# A minibinder against an Emticicia nuclease A inhibitor family protein

The surface this binder covers consists of an acidic loop and a tryptophan-bearing loop that leads into a helix. It belongs to a nuclease A inhibitor family protein from Emticicia, and the 67-residue minibinder lays two helices across it. All structures and changes in binding described here are computed, not measured.

Target sequence: MSEIIQTAEKSFVETLTESVNGLFYPSESDEKIKVIDWQADNPAPFDTILFRKYIGVVPSVRVEVLPWEKFFDAIIIEKDWWTDFEKQRAASFLKVKELITANLTNIEYLRAGNRVEFEAYLIGQDKEGKWKGLKTLIIET

Starting binder: PTPAKRREFESAYGLGLRQLATFQRKVRELEASGDNSGDARQSLSYYKTRVIRTKRALRRLKAKLAA

Structure prediction before any mutation:
């Protein structure tokens, strides 16, 4: 009896993790990017109260919501002084953006912390309504 | 350059100086840590490369500001 050999189907989370492996989000610190895979059922539209509970911050931590495209625009929009390094990095992040937009809806960009140092979250819902996305640290003085 | 471009180049130069200091510190910290994990080696390689490339970018920006 031949057994069906299970081919390794990559989940969205696995594919997203591979896409950001070795990528650093550019700021003053250039920090690695972690994948978010929150398991709580959340069929309702996301809000900052629920966000604060997921990340475990006290009420005094500043949370800012930004247009989600700004997470990528800072990396992808070419500048005159870019070398091939920045251009290749932009191409890599464009692929990440395409993966995010193809698989997630209701995408939100949130920042938690202070004006100089904050965690940046780019999160959206998969087809099961579960929240997935990206997290990194940004330093901007 | 136009006044707007000059301001853009000056901002990028200032950012580059701050980045260079950060990347050099991260290299020193990683080298001093003795951490030989795959994650630490990936980071060390990245920041060493960034030091070199940031110095080069700063020289290019300085030339643009002098033009």
């Amino acid at each position: 009896m031949s057994e069906i050999i299970q081919t390794a189907e990559k989940s969205f989370v696995e594919t997203l993790t591979e896409s950001v492996n070795g990528l650093f989000y550019p700021s003053e610190s250039d920090e690695k990017i972690k994948v978010i895979d929150w398991q709580a059922d959340n069929p309702a539209p996301f809000d900052t109260i629920l966000f604060r509970k997921y990340i475990g911050v006290v009420p005094s931590v500043r949370v800012e919501v930004l247009p989600w495209e700004k997470f990528f625009d800072a990396i992808i929009i070419e500048k005159d002084w870019w070398t091939d390094f920045e251009k290749q990095r932009a191409a890599s992040f464009l692929k990440v953006k395409e993966l995010i937009t193809a698989n997630l809806t209701n995408i939100e960009y949130l920042r938690a912390g202070n004006r100089v140092e904050f965690e940046a979250y780019l999160i959206g819902q998969d087809k099961e309504g579960k929240w997935k996305g990206l997290k990194t640290l940004i330093i901007e003085t | 350059p136009t006044p707007a471009k000059r301001r853009e180049f000056e901002s990028a130069y200032g950012l580059g100086l701050r980045q260079l200091a950060t990347f050099q510190r991260k290299v020193r910290e990683l080298e001093a840590s003795g951490d030989n994990s795959g994650d630490a080696r990936q980071s060390l390689s990245y920041y060493k490369t960034r030091v070199i490339r940031t110095k080069r970018a700063l020289r290019r920006l300085k030339a643009k500001l002098a033009a």

Each mutant is made from, and compared with, the template: the best design so far, initially the starting binder. Target residues are labelled as such; all others are the binder's.

## Helix 1 along the acidic loop

Q: Leu15 rests on target Glu28, while Lys26 touches target Ser29 and forms a salt bridge with target Glu31. Is p.Leu15His with p.Lys26Glu favourable or unfavourable for predicted binding?

A: Unfavourable. His15 keeps the packing and adds a hydrogen bond to target Glu140, but Glu26 has no lasting partner. Placing an acid near target Glu31 may be the cost, though neither change is tested alone.

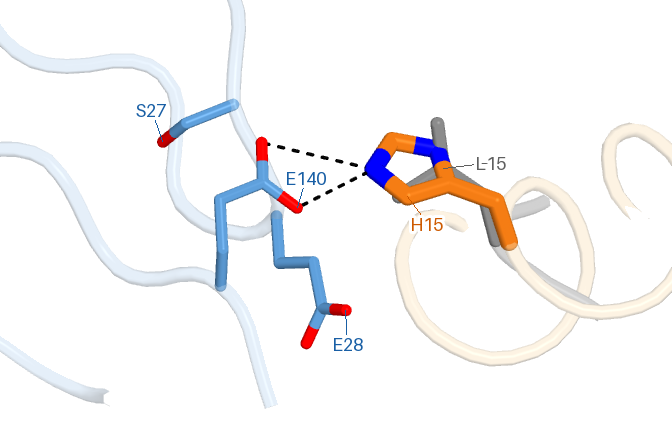
p.Leu15His beside target Ser27, Glu28 and Glu140, with the old side chain gray, the new one orange and target residues blue. Each close-up shows one of several predicted models, with close polar atoms joined by dashes; the text counts only contacts that most of the models share.

Q: Arg18 lies against target Glu28, pairs with its charge and hydrogen-bonds to target Thr141. Is p.Arg18Trp predicted to strengthen or weaken binding?

A: It is predicted to weaken binding greatly. Trp18 makes no consistent contact, and a new hydrogen bond from Gln42 to target Asn21 does not compensate. A neutral ring probably cannot replace arginine's positive charge and flexible reach.

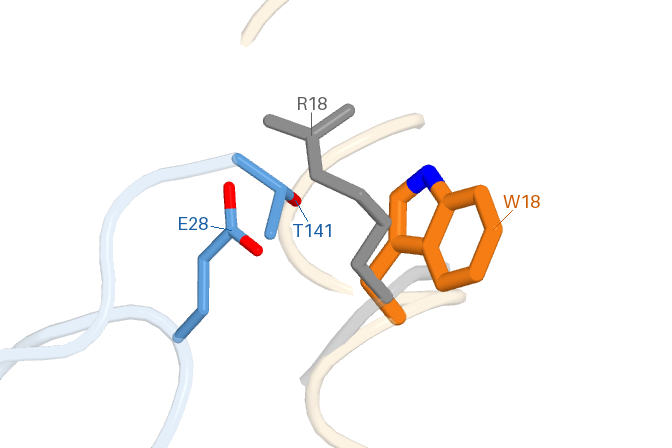
p.Arg18Trp with target Glu28 and Thr141.

## Helix 2 across both loops

Q: Gln42 hydrogen-bonds to target Lys32, and Arg60 only grazes target Trp81, Trp82 and Thr83. Might the mutant with p.Gln42Phe and p.Arg60Ile be expected to bind more poorly?

A: No; predicted binding is similar, and the template stays. Phe42 settles on target Gly22 and Phe24, Ile60 on target Trp81, and Lys64 on target Asp80. The added packing may simply offset the lost hydrogen bond.

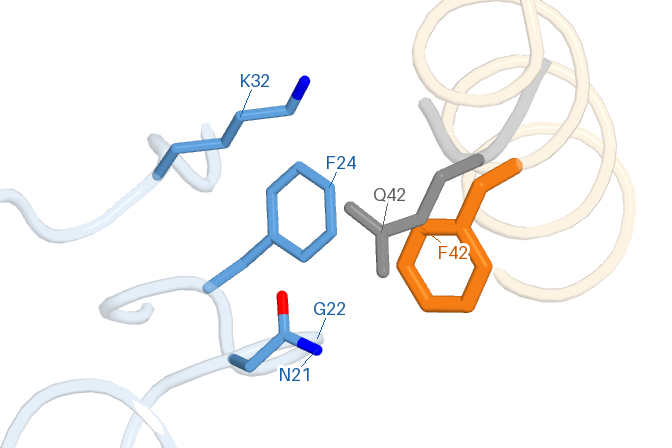
p.Gln42Phe with target Asn21, Gly22, Phe24 and Lys32.

Q: Lys5 forms a salt bridge with target Asp80. Tyr46 sits against target Phe24 and Asp30, hydrogen-bonding to the latter. Does p.Lys5Arg with p.Tyr46Ile make this a weaker binder?

A: Yes, a far weaker one is predicted, and it cannot be placed reliably on the target. Arginine preserves the charge at position 5, so suspicion falls on isoleucine, which offers neither a ring nor a side-chain hydrogen bond.

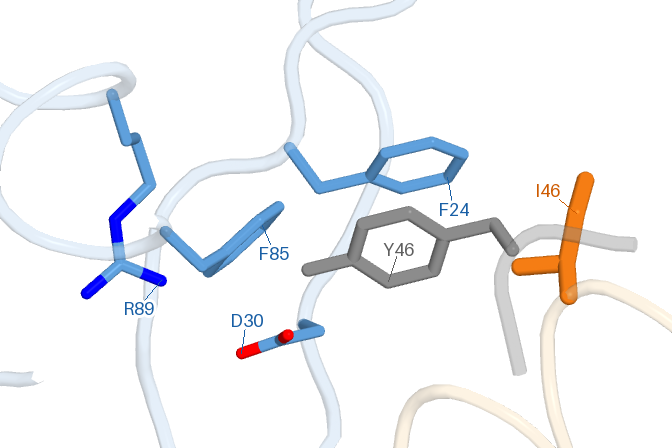
p.Tyr46Ile with target Phe24, Asp30, Phe85 and Arg89.

Q: On its own, p.Tyr46Met replaces that same ring against target Phe24 and Asp30. How does it change binding?

A: It severely erodes predicted binding, leaving no trustworthy model of the complex. Methionine is flexible and hydrophobic, so nonpolar bulk alone seems insufficient here.

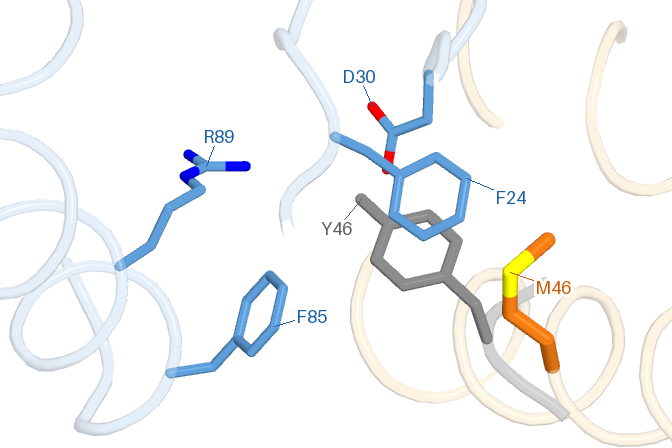
p.Tyr46Met with target Phe24, Asp30, Phe85 and Arg89.

Q: Would p.Tyr46Val, again replacing the partner of target Phe24 and Asp30, be a step backward?

A: Yes, modelled binding worsens sharply, and the binder's placement is uncertain. Valine is short, branched and a mediocre helix former. Like isoleucine and methionine, it probably fails to supply the flat face and polar group that this site needs.

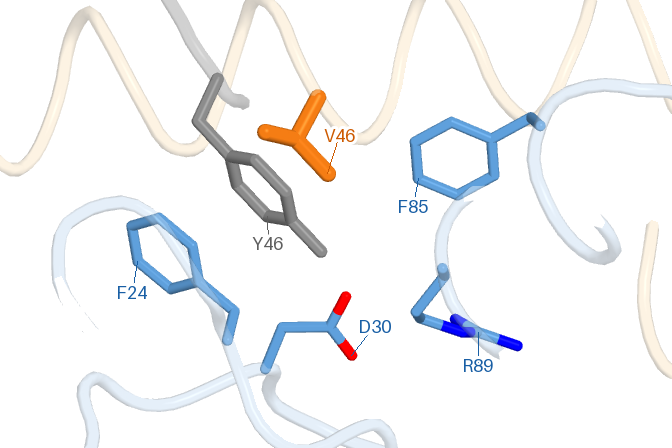
p.Tyr46Val with target Phe24, Asp30, Phe85 and Arg89.

## The C-terminal parts of the helices

Q: Phe23 covers target Asp30, and Lys26 contacts target Ser29 and Glu31. Is p.Phe23His with p.Lys26Leu favourable or unfavourable?

A: Highly unfavourable for predicted binding. No dependable bound arrangement emerges, so new contacts cannot be read. Leucine cannot keep the salt bridge to target Glu31, and histidine may pack less well than phenylalanine, but their shares of the loss are unknown.

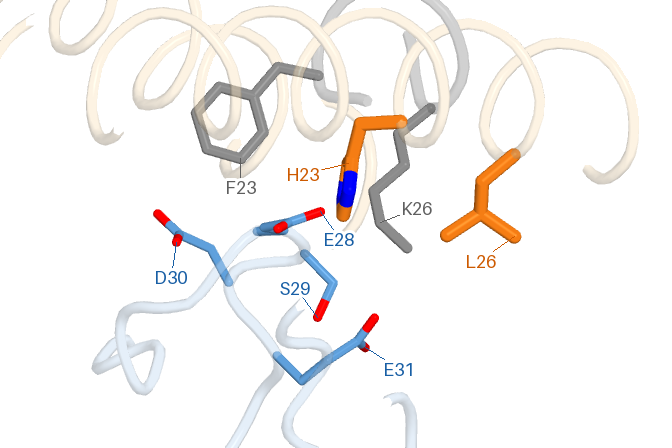
p.Phe23His and p.Lys26Leu laid onto the template's pose, with target Glu28, Ser29, Asp30 and Glu31.

Q: Lys64 leans on target Trp81. Is p.Lys64Arg predicted to strengthen or weaken binding?

A: Neither; predicted binding stays about the same, and the template keeps lysine. Arg64 leaves the tryptophan and only brushes target Asp80, suggesting that this contact near the helix end contributes little.

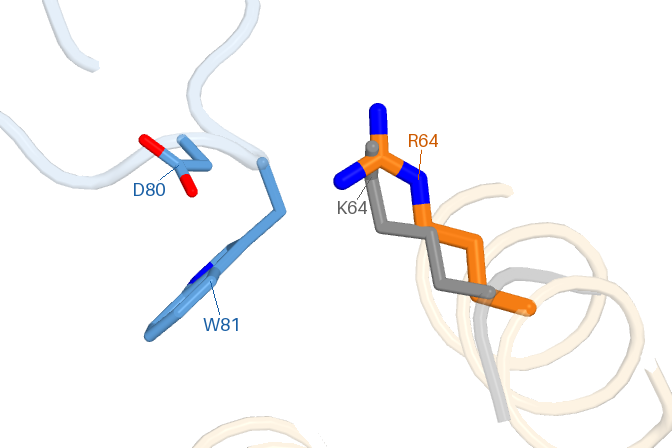
p.Lys64Arg with target Asp80 and Trp81.

## Around target Asp30

Q: Tyr46 packs against target Phe24 and Asp30 and hydrogen-bonds to the aspartate. Might p.Tyr46His be expected to give poorer binding?

A: No; this mutant is expected to bind better and becomes the template. His46 keeps both the packing and the hydrogen bond. Phe23 gains contact with target Ser29, Tyr47 shifts its packing from target Phe24 to target Asp30, and Arg18 loses its bond to target Thr141. Unlike the three nonpolar replacements, histidine shares tyrosine's polar aromatic character, and its smaller size may let its neighbours settle better.

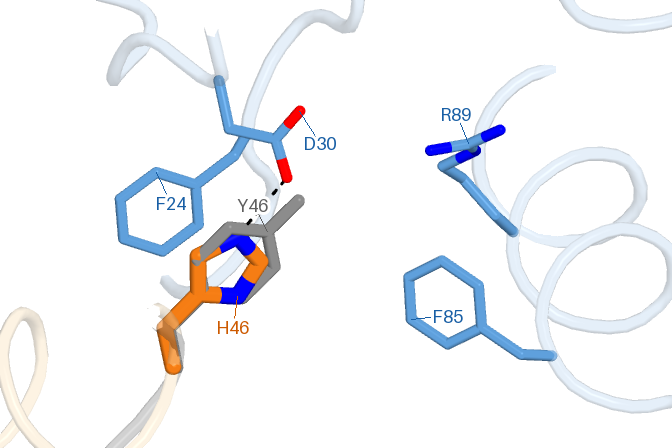
p.Tyr46His with target Phe24, Asp30, Phe85 and Arg89.

Q: Phe23 now rests on target Ser29 and Asp30, and Ser43 hydrogen-bonds to target Lys32. Does p.Phe23Tyr with p.Ser43Thr make the binder weaker?

A: Yes, much weaker in the prediction. Thr43 keeps its bond, while Tyr23 hydrogen-bonds to target Asp30 but leaves target Ser29. Despite gains elsewhere, His46 and Tyr47 stop packing against target Asp30, and Arg60 against target Thr83. The added hydroxyl may crowd the aspartate's other partners, though threonine could also contribute.

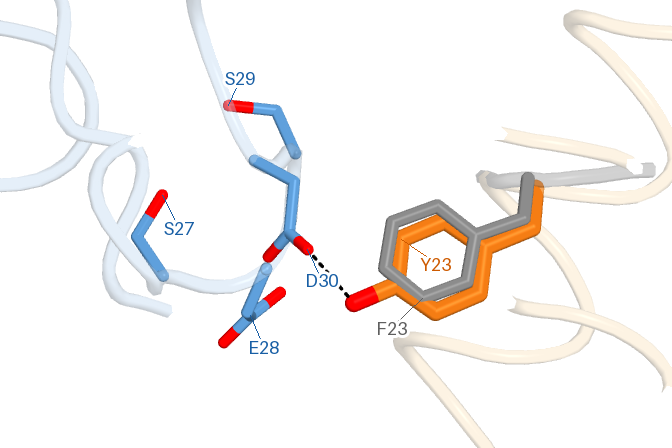
p.Phe23Tyr with target Ser27, Glu28, Ser29 and Asp30.

## The tryptophan loop and adjoining helix

Q: Arg53 lies on target Phe85, while Arg56 has no regular partner on the target. Briefly, how does p.Arg53Tyr with p.Arg56Glu change binding?

A: It boosts predicted binding, and both changes join His46 in the template. Tyr53 spans target Thr83 and Phe85, and Glu56 also reaches target Thr83. Thr49 now meets target Phe85, Arg60 meets target Trp81, and Arg50 adds a salt bridge to target Glu86. A broad ring plausibly fits this patch better, although the two changes arrive together.

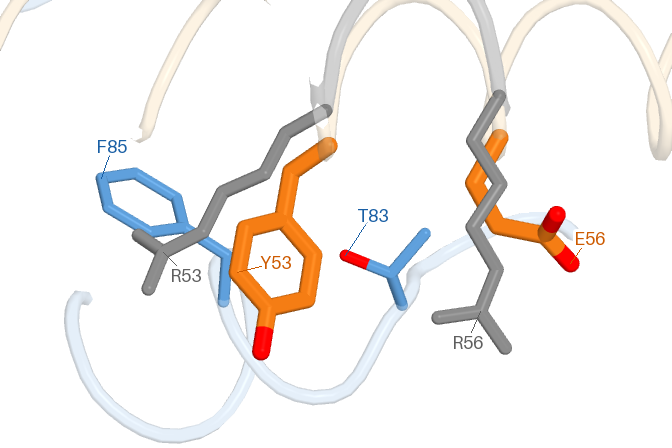
p.Arg53Tyr and p.Arg56Glu with target Thr83 and Phe85.

Q: Ala12 and Ala57 both touch target Trp81. Would p.Ala12Trp with p.Ala57Thr be a step backward?

A: No, predicted binding more or less stands still, and neither change is kept. Both new residues touch target Trp81. Thr57 hydrogen-bonds to target Glu86 as Arg50 loses its salt bridge there, and Lys64 replaces Lys5 in pairing with target Asp80. These exchanges may cancel out.

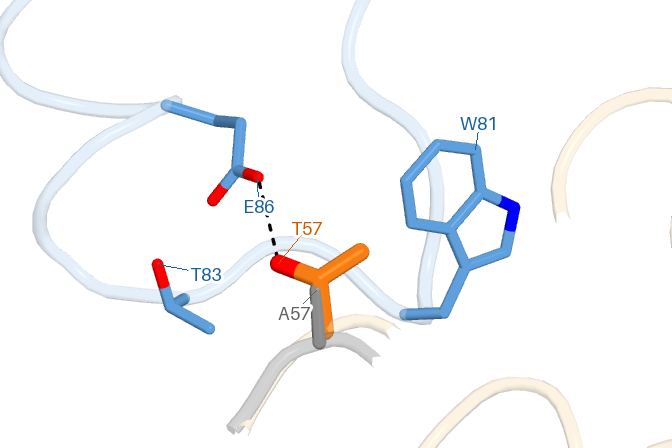
p.Ala57Thr with target Trp81, Thr83 and Glu86.

## Beside target Glu28 and Ser29

Q: Leu15 sits against target Glu28. Is p.Leu15Tyr favourable or unfavourable for binding?

A: Neither; the prediction looks neutral, and leucine stays. Tyr15 lies against target Ser27, Glu28 and Glu140, hydrogen-bonding to the last and to the backbone of the others. The contacts do not explain why this richer network brings no gain.

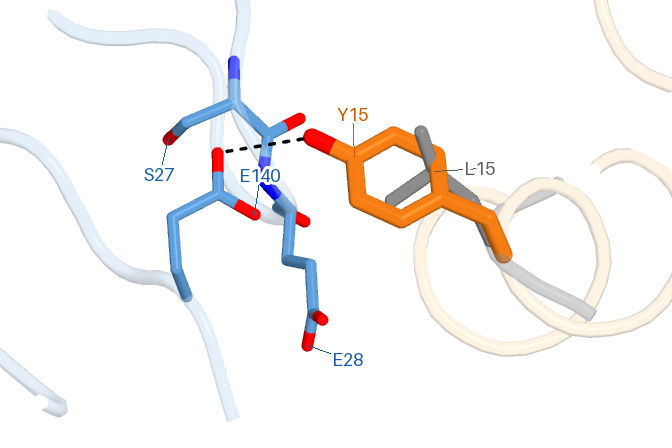
p.Leu15Tyr with target Ser27, Glu28 and Glu140.

Q: Thr22 touches target Ser29, and Ala57 touches target Trp81. Is p.Thr22Val with p.Ala57Gly predicted to strengthen or weaken binding?

A: Neither; predicted binding is about level, so the template stands. Val22, similar in shape to threonine, keeps the contact, while Gly57 only skims target Trp81 and Thr83. The threonine hydroxyl and alanine methyl both appear dispensable.

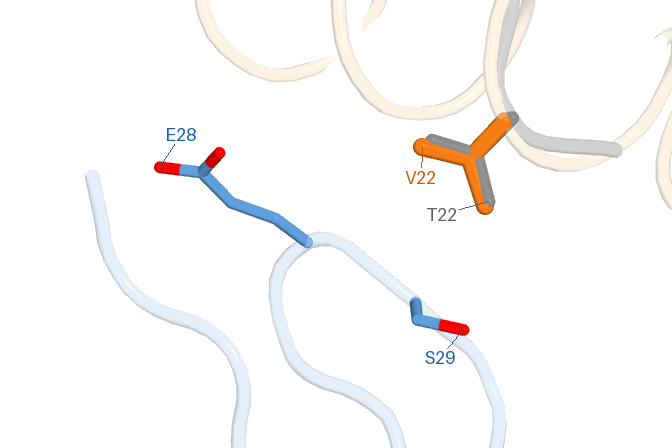
p.Thr22Val with target Glu28 and Ser29.

## The binding face of helix 2

Q: Arg50 lies against target Asp30 and Phe85, forms salt bridges with target Asp30 and Glu86, and sits near the like-charged target Arg89. Leu61 rests on target Trp81. Does p.Arg50Glu with p.Leu61Tyr make the binder weaker?

A: Yes, computed binding is far weaker, with no reliable placement on the target. Glutamate might suit target Arg89, but it would face the acids that Arg50 pairs with. That repulsion is a likely cause, though the bulkier Tyr61 cannot be excluded.

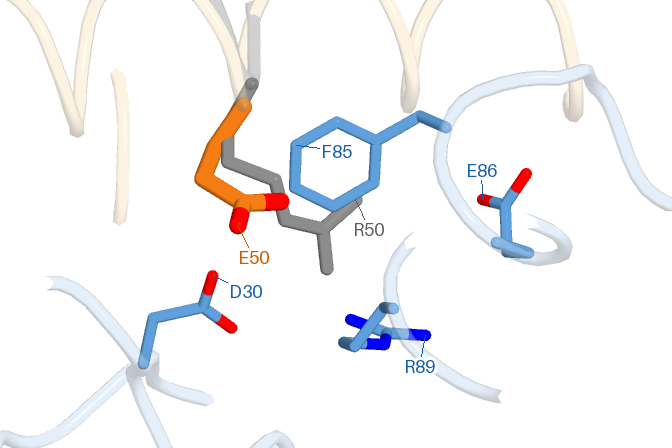
p.Arg50Glu laid onto the template's pose, with target Asp30, Phe85, Glu86 and Arg89.

Q: Glu56 leans on target Thr83. In short, how does p.Glu56Ala change binding?

A: It leaves predicted binding much as it is, and glutamate stays. Ala56 hardly reaches target Thr83, so the earlier paired gain probably owes more to Tyr53, or to removing Arg56, than to glutamate itself.

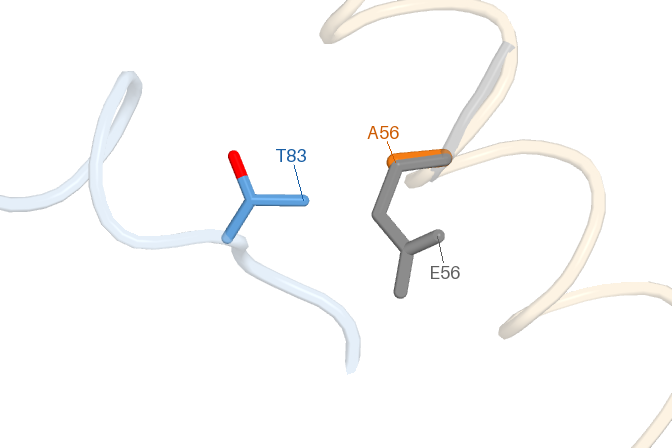
p.Glu56Ala with target Thr83.

Q: His46 contacts target Phe24 and Asp30, and Tyr53 covers target Thr83 and Phe85. Would p.His46Tyr with p.Tyr53Gln be a step backward?

A: Yes, predicted binding worsens. Tyr46 makes the same contacts as histidine, while Gln53 retains only target Phe85. Ser43 gains a hydrogen bond to target Lys32, but Phe23, Thr49 and Arg50 each lose some packing. Both changes may contribute, given the earlier preference for histidine and the loss of the ring at position 53.

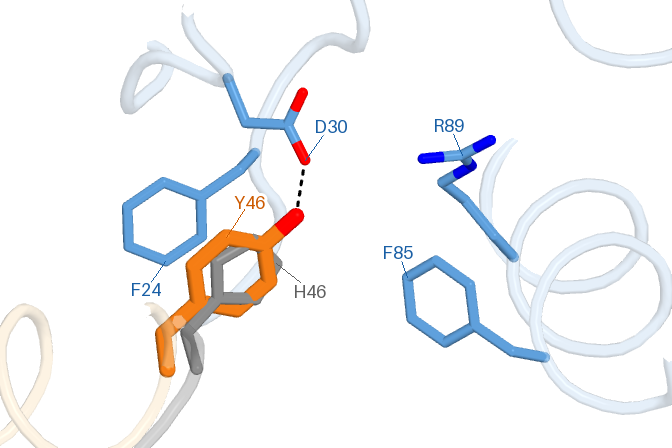
p.His46Tyr with target Phe24, Asp30, Phe85 and Arg89.

## The whole interface

The best design carries p.Tyr46His, p.Arg53Tyr and p.Arg56Glu. It is predicted to bind far better than the starting binder, and its interface is modelled with confidence.

Final binder: PTPAKRREFESAYGLGLRQLATFQRKVRELEASGDNSGDARQSLSHYKTRVIYTKEALRRLKAKLAA

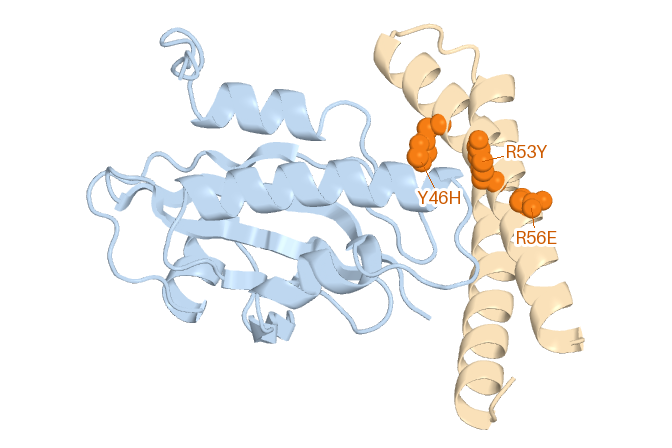
The final complex, with the target pale blue, the binder pale orange and side chains that differ from the start as orange spheres.

The predictions favour a ring that can hydrogen-bond at position 46, against target Phe24 and Asp30, with histidine ahead of tyrosine. They also favour keeping positive side chains opposite the target's acids: Arg18 at target Glu28 and, on the evidence of paired changes, Lys26 at target Glu31 and Arg50 at target Asp30 and Glu86. Paired changes likewise point to phenylalanine at position 23 and tyrosine at position 53, over target Thr83 and Phe85.

Positions 12, 15, 22, 42, 56, 57, 60 and 64 look more tolerant, and extra contacts there need not improve predicted binding. What the predictions discourage is an aliphatic residue at position 46, the loss of positive charge along the acidic loop, and changes that disturb the packing around target Asp30, even when they add a hydrogen bond.